# Reading a minibinder interface on a Frankia alni oxidase

The target was pyridoxine/pyridoxamine 5'-phosphate oxidase from Frankia alni: MASNPPSAASPRRTAVSPGADRPDGPDPAGQRQSYHAGRLEPEQLATTWVEQFARWFADASTAGAGVPEANAAVFATASADGRPSARTVLLKGFDHRGFVIYTNYTSRKGRESAENPFGSLVFPWYTLERQVVAIGAVERVSRTETEQYFASRPRGSQLGAWASHQSQIIESRDVLDARAAELAARWPAGTPVPTPPFWGGLRLVPDTVEFWQGRTNRLHDRLRYRRVCTADRWAVERLSP

The starting design was a 74-residue minibinder: MDDDSFFSRLFGLDSDSDSDPLTDEEIKRIYKGAPRVKKKTLDNGKYIDYLHELIYPTDDGEEISYYLFQRKRK

Structure prediction before any mutation:
């Protein structure tokens, strides 16, 4: 990962409008790329925040975007008495229910989410002059869904989940290596590795999802989807920069 | 041992990027309900990013999408 901020122009140049019937046609991408360069208008927003996030996620993952890990986000949690903490996490999936990560439930983020079920995620796509902020409740992903995801992981990662006790002090890498070897012997190749009971998903269920777009020549755009009620209904709002 | 995966797990950043992504057949087997799968492949130089859209029907005749992200180091 480059420590020097990448050129603000590079990913945006590849990278736009609404007409009444825009999606049917041939590529308006040249016009949309130009239109999207340095602005975000309410008329350009997807009907749902999920689709809007999927679009921006793909942009951040595109060659030339300069975003080292598009799925990396800062996840903020707090203790029951309101003392905050934050750390980088890797987004693993998302849908209309929210954003999903997987972790050891005994980690600080796991414990804080259990005692104070609220949090936020910040996706810092700064080389595109973009940011997404999601704020809302945090819940555990069901065991069925957790087990589906665990089964999808490479075997080494499955064994590593058993060997690693996130947020615990360990004496050395040799301790982790020895534990991994012991677990590999317990579950030899060809046998399934069970999902650890202390490992699973956390879902951030957003009340708001804010899309921030920097501009080269204008005030920055901040557009927010806000949940209107307990149902899956959302209002779009422009925020002051 | 995967040097990248091991380090990421130690700090809670597990990318699984040294392994091949799931095939559509594997996704359909693991994510029951036989979803329609659409895949967007995004080459960003050091990695190939896979954004899988798993499309599920709802009881009311609509569709909902779950987005599953994977990354492969080139």
């Amino acid at each position: 990962m480059a420590s020097n901020p990448p050129s603000a122009a590079s990913p945006r140049r590849t990278a736009v409008s609404p007409g009444a019937d825009r999606p049917d046609g041939p590529d308006p991408a040249g016009q949309r790329q130009s239109y999207h360069a340095g602005r975000l208008e309410p008329e350009q927003l997807a009907t749902t925040w999920v689709e809007q996030f999927a679009r921006w996620f793909a942009d951040a993952s595109t060659a030339g975007a300069g975003v080292p890990e598009a799925n990396a986000a800062v996840f903020a949690t707090a203790s029951a008495d309101g003392r905050p903490s934050a750390r980088t996490v890797l987004l693993k999936g998302f849908d209309h229910r929210g954003f999903v990560i997987y972790t050891n439930y005994t980690s600080r983020k796991g414990r804080e989410s259990a005692e104070n079920p609220f949090g936020s995620l910040v996706f810092p796509w700064y080389t595109l002059e973009r940011q997404v902020v999601a704020i809302g409740a945090v819940e555990r992903v069901s065991r069925t869904e957790t087990e589906q995801y665990f089964a999808s992981r490479p075997r080494g990662s499955q064994l590593g989940a058993w060997a690693s006790h996130q947020s615990q002090i360990i004496e050395s890498r040799d301790v982790l290596d020895a534990r991994a070897a012991e677990l590999a012997a317990r579950w030899p190749a060809g046998t399934p590795v069970p999902t650890p009971p202390f490992w699973g998903g956390l879902r951030l269920v957003p009340d708001t999802v804010e899309f921030w777009q920097g501009r080269t020549n204008r005030l920055h755009d901040r557009l927010r989807y806000r949940r209107v009620c307990t149902a899956d209904r959302w209002a779009v709002e422009r925020l002051s920069p | 041992m995967d040097d990248d995966s091991f380090f990421s797990r130690l700090f809670g950043l597990d990318s699984d990027s040294d392994s091949d992504p799931l095939t559509d057949e594997e996704i359909k087997r693991i994510y029951k309900g036989a979803p329609r799968v659409k895949k967007k492949t995004l080459d960003n130089g050091k990695y190939i990013d896979y954004l899988h859209e798993l499309i599920y029907p709802t009881d009311d005749g609509e569709e909902i999408s779950y987005y599953l992200f994977q990354r492969k180091r080139k």

The site centred on the target strand K92–D95, which paired with the binder's third strand through backbone hydrogen bonds. On one flank, the binder's sheet covered the target helix spanning V50–S61. On the other, its second helix and nearby loop met target Q148–S157.

All structures and outcomes here were computed, with the interface judged in predicted models rather than measured. Mutations refer to the binder, and each variant was compared with the baseline, the best design up to that point.

## The first strand and the target's S61 helix

Y31F+L42F+D59E changed a tyrosine that grazed target Q148, Y149 and S152, a first-strand leucine resting on target A58 and S61, and a loop aspartate with no steady partner. Think of it as neutral for predicted binding. F42 covered the same residues as leucine, while the pose shifted and binder D43 lost its backbone bond to target A63. This small-residue patch seemed to accept either hydrophobic side chain.

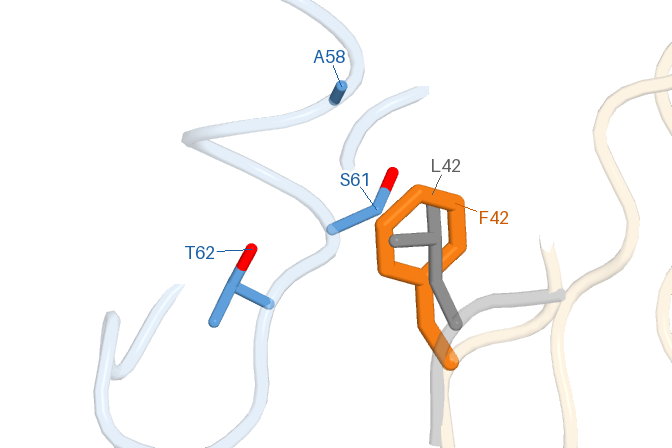
L42F beside target A58, S61 and T62, with the old side chain gray, the new one orange and target residues blue. Here and below, any dashes link polar atoms that lie close in one sampled model; the discussion ignores those that don't recur across predictions.

N44K replaced a loop asparagine that hydrogen-bonded to the backbone of target S61. The prediction was a poorer binder than the baseline. Lysine reached the backbone of target A60, T62 and V67, but the pose moved and contacts with target A58, A63 and E69 went. In this setting, the new bonds may not have repaid the rearrangement.

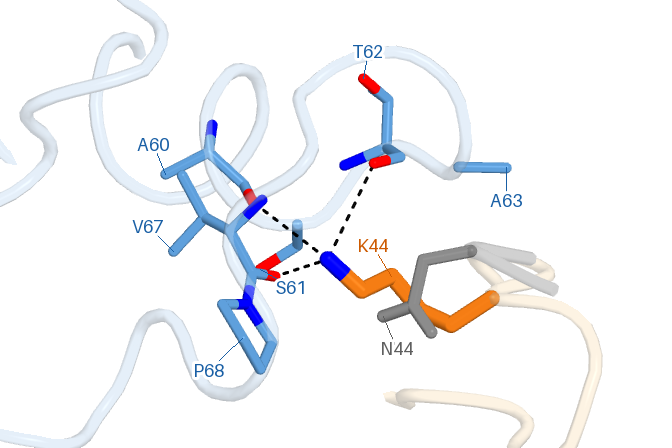
N44K with target A60–A63, V67 and P68.

## The N-terminal helix and the sheet edge

R9F+L10F+D43K altered two first-helix residues without steady contacts, plus the aspartate whose backbone bonded to target A63. In silico, affinity declined relative to the baseline. The backbone bond survived, F9 lay against target G160 and A161, and F10 against target A163, L176 and A180. The pose was different, so the rings may have favoured a less suitable placement.

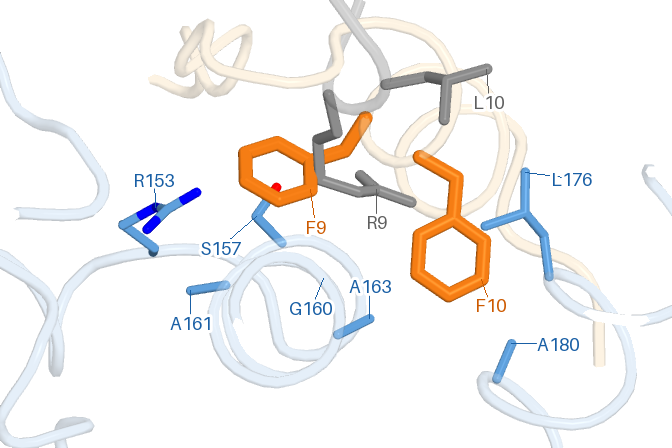
R9F+L10F with target residues including G160, A161, A163, L176 and A180.

F6L+R9D+L42F changed two unengaged helix residues and the leucine on target A58 and S61. Think of this combination as leaving modelled binding about level. L6 found target Y102 and T103, D9 bonded to target Q166, and F42 extended to target T62. Losses at target A63 and E69 perhaps offset those gains.

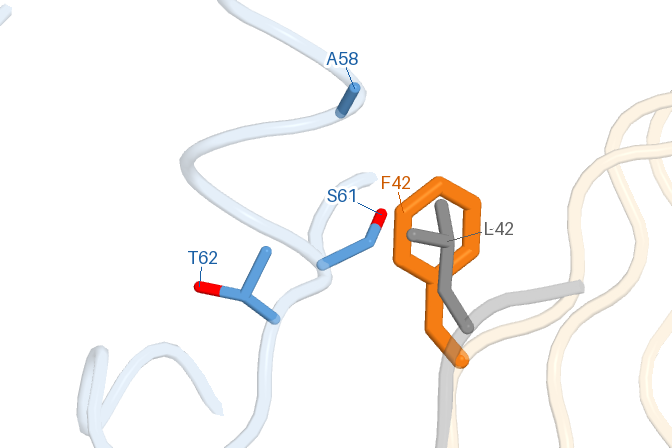
L42F against target A58, S61 and T62.

## The loops on either flank

Y31F+L42F+N44K altered the tyrosine near target Q148, along with the leucine and asparagine that both touched target S61. The result was predicted to be on par with the baseline. F42 added target T62, and K44 bonded to the backbone of target S61 and V67. The penalty seen with N44K alone was absent, suggesting that lysine's effect depended on its company.

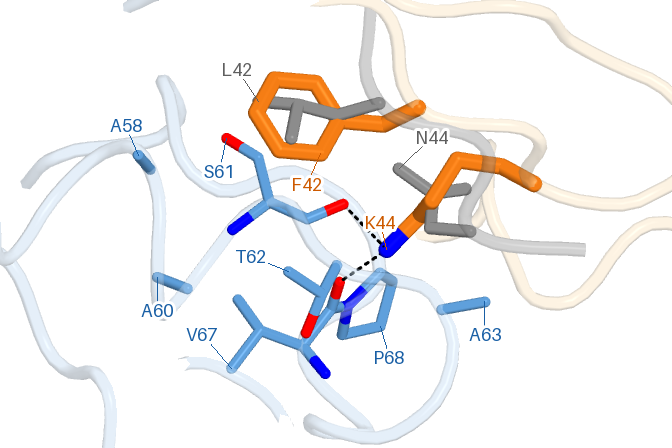
N44K+L42F with target A58, A60–A63, V67 and P68.

Y31F+N44K+D59E changed the same tyrosine and asparagine, this time with the unengaged loop aspartate. Computed affinity stayed about the same. F31 settled against target Q148 and S152, and K44 bonded to the backbone of target A60, T62 and V67. Lysine had made those bonds on its own too, so they could not explain the differing outcomes.

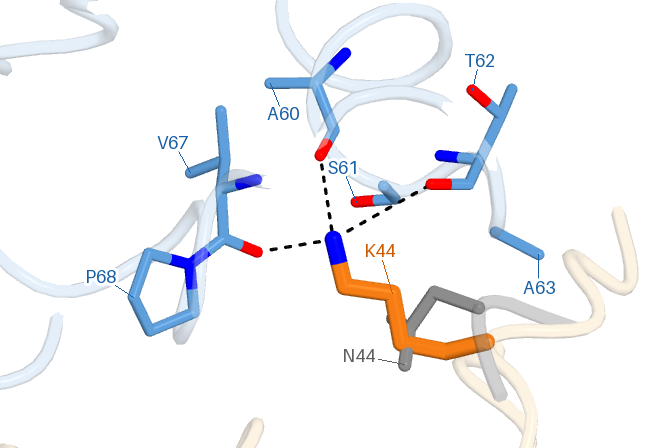
N44K beside target A60–A63, V67 and P68.

G12N+S15Q+Y31I replaced a loop glycine with no steady contact, a serine brushing target L90 and K92, and the tyrosine skimming target Q148, Y149 and S152. Think of it as a large downgrade to predicted binding. The binder could not be placed reliably. Losing glycine's flexibility or the ring at position 31 might have mattered, but neither was isolated.

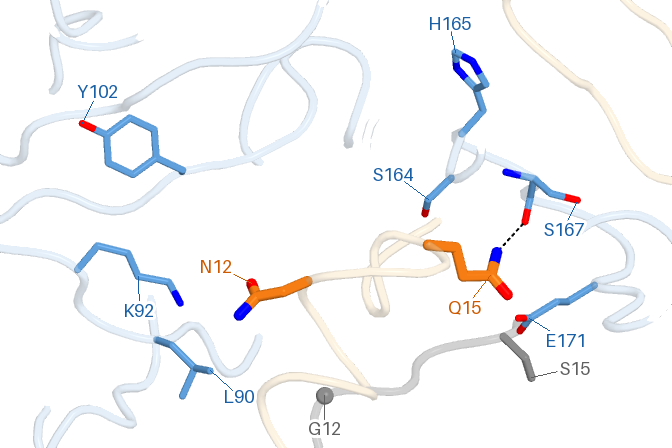
S15Q+G12N, with the old binder overlaid on the new pose, near target residues including L90, K92 and Y102.

S17A+N44K+D59E combined two loop positions lacking steady contacts with the asparagine bonded to target S61. The prediction was a slightly better binder, and it became the baseline. K44 lay against target S61 and bonded to the backbone of target V67, while binder F7 and S8 gained backbone bonds to target E69. A17 and E59 stayed unengaged, and similar contacts had appeared in neutral variants, leaving the small gain unexplained.

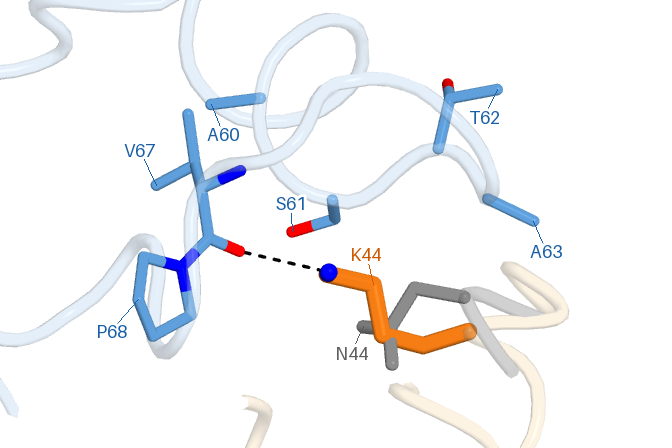
N44K alongside target A60–A63, V67 and P68.

On that background, Y31F+P35E+L42F changed the tyrosine now resting on target Q148, a first-strand proline without a partner, and the leucine on target A58 and S61. In silico, affinity improved, and all three were carried forward. F31 met target S152, F42 added target T62, and binder R71 formed a salt bridge with target E69. Both phenylalanines had appeared together in neutral variants, so P35E or the new background probably mattered. Replacing proline restores a backbone NH and may have regularised the strand.

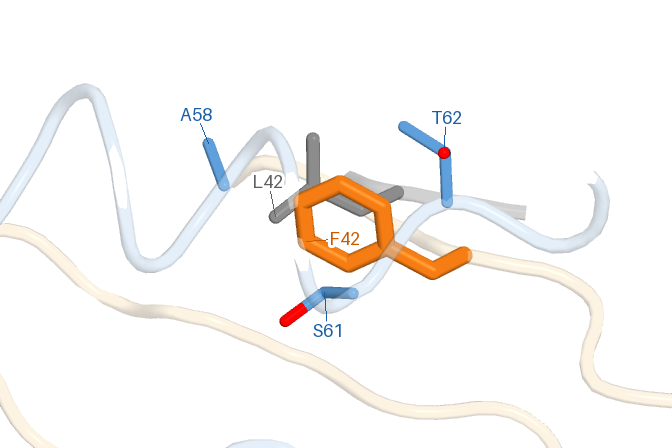
L42F next to target A58, S61 and T62.

## The paired strand and its surroundings

L13Y+F42L+Y67I changed a loop leucine that by now had no steady contact, the phenylalanine on target A58, S61 and T62, and a third-strand tyrosine. That tyrosine nestled against target V50, A54 and F94 and shared a backbone bond with the last. Think of this set as a severe setback for expected binding. No trustworthy pose emerged. Since leucine had been tolerated at 42, Y67I was a likelier culprit: the shorter side chain might underfill that hydrophobic patch. L13Y could not be excluded.

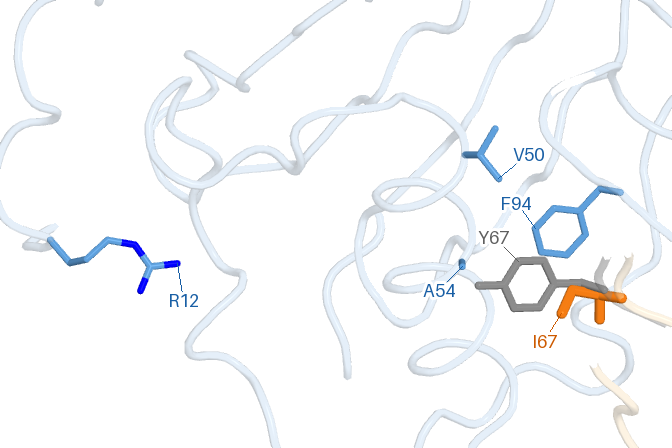
Y67I with target R12, V50, A54 and F94.

D2R+D4H+F31I replaced an aspartate salt-bridged to target K109, an unengaged aspartate, and the ring on target S152. The prediction was a far poorer binder, with no dependable placement. Charge reversal opposite a lysine could have been responsible, although both variants with isoleucine at 31 had now fared badly.

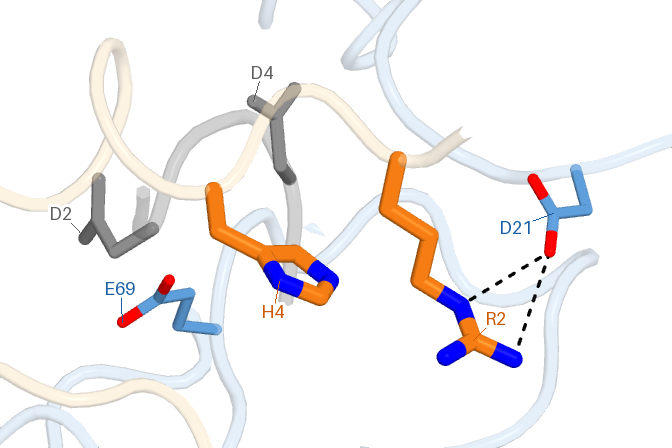
D2R+D4H, with the old binder overlaid on the new pose, near target D21 and E69.

D3Y+F6I+Y66N changed two N-terminal residues without steady partners and the tyrosine lying across target G93, F94 and D95. Computed affinity fell steeply, and the pose was again uncertain. A small polar asparagine would cover the target strand less well than a ring, a plausible cause that this triple mutation could not establish.

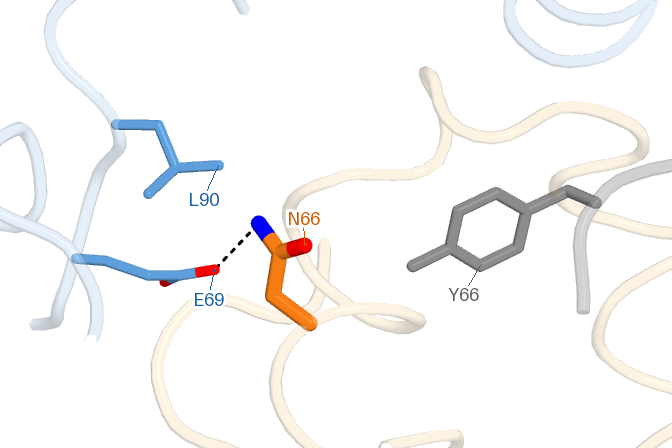
Y66N, with the old binder overlaid on the new pose, near target E69 and L90.

## The second helix and second strand

F11Y+I30S+Y56I altered an unengaged first-helix phenylalanine, the second-helix isoleucine on target Q148 and S152, and a second-strand tyrosine touching target P5. Think of it as a major downgrade to modelled binding. The pose shifted, and Y11 hydrogen-bonded to target R173 and D177, but S30 kept only target S152 and I56 had no steady partner. Polar bonds outside the main site apparently could not replace the lost packing.

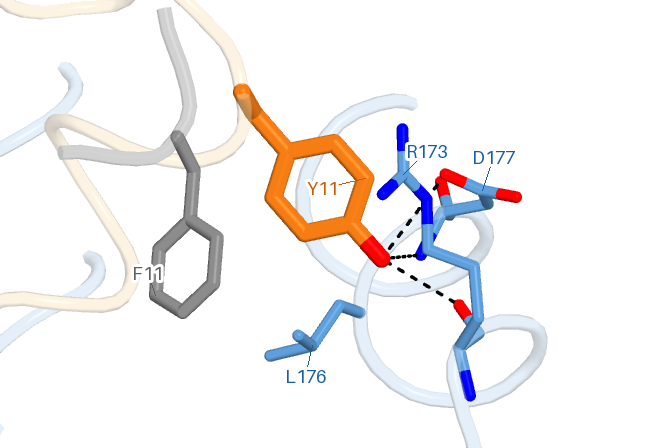
F11Y, with the old binder overlaid on the new pose, near target R173, L176 and D177.

P57I replaced a second-strand proline that made no steady target contact. It was predicted to bind better and became the baseline. Isoleucine made no steady contact either, so the contacts did not explain the gain. Beta-branched residues suit strands, and this one may have steadied the sheet that presented the binding residues.

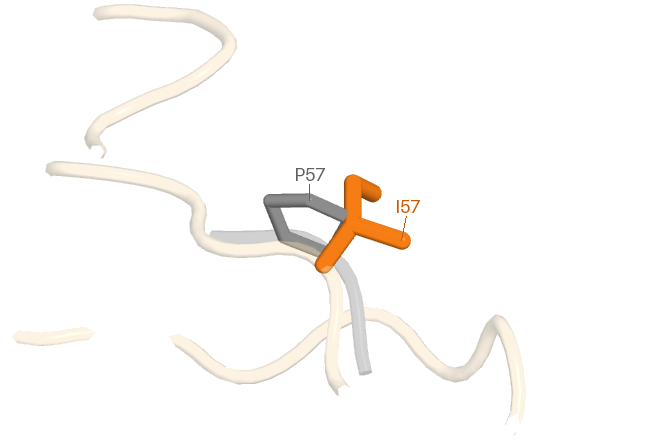
P57I, with no target residue close enough to be drawn.

## The whole interface

The best design carried S17A+Y31F+P35E+L42F+N44K+P57I+D59E. It was predicted to bind far better than the start, with moderate confidence in its interface.

Its sequence was: MDDDSFFSRLFGLDSDADSDPLTDEEIKRIFKGAERVKKKTFDKGKYIDYLHELIYITEDGEEISYYLFQRKRK

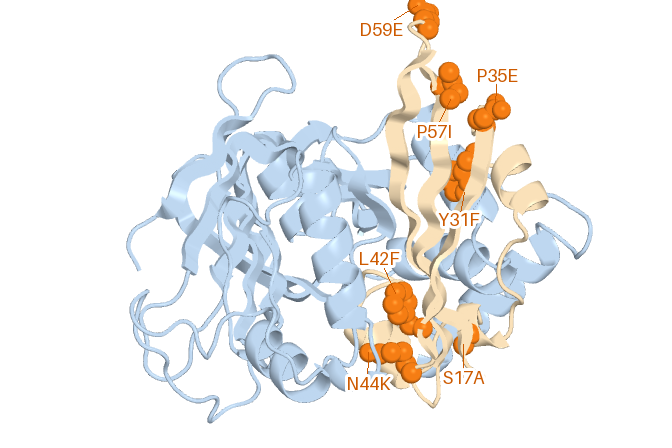
The final complex, with the target pale blue, the binder pale orange and side chains that differ from the start as orange spheres.

The predictions favoured a binder strand paired with target K92 and F94 and furnished with aromatics: Y66 across target G93–D95, Y67 against target V50, A54 and F94, and F69 against target F57 and N71. Binder L51 and L68 added packing on target F57 and Y149, though these two and F69 were never varied. On the flanks, the preferred design put hydrophobic I30 and F31 against target Q148 and S152, and F42 over target A58, S61 and T62. Lysine at binder position 44 was acceptable only in combination.

The models also favoured replacing strand prolines, most clearly at binder position 57. They disfavoured combinations that stripped the rings from binder positions 31, 66 or 67 or made position 30 small and polar, and extra contacts from the first helix were no reliable route to better predicted binding.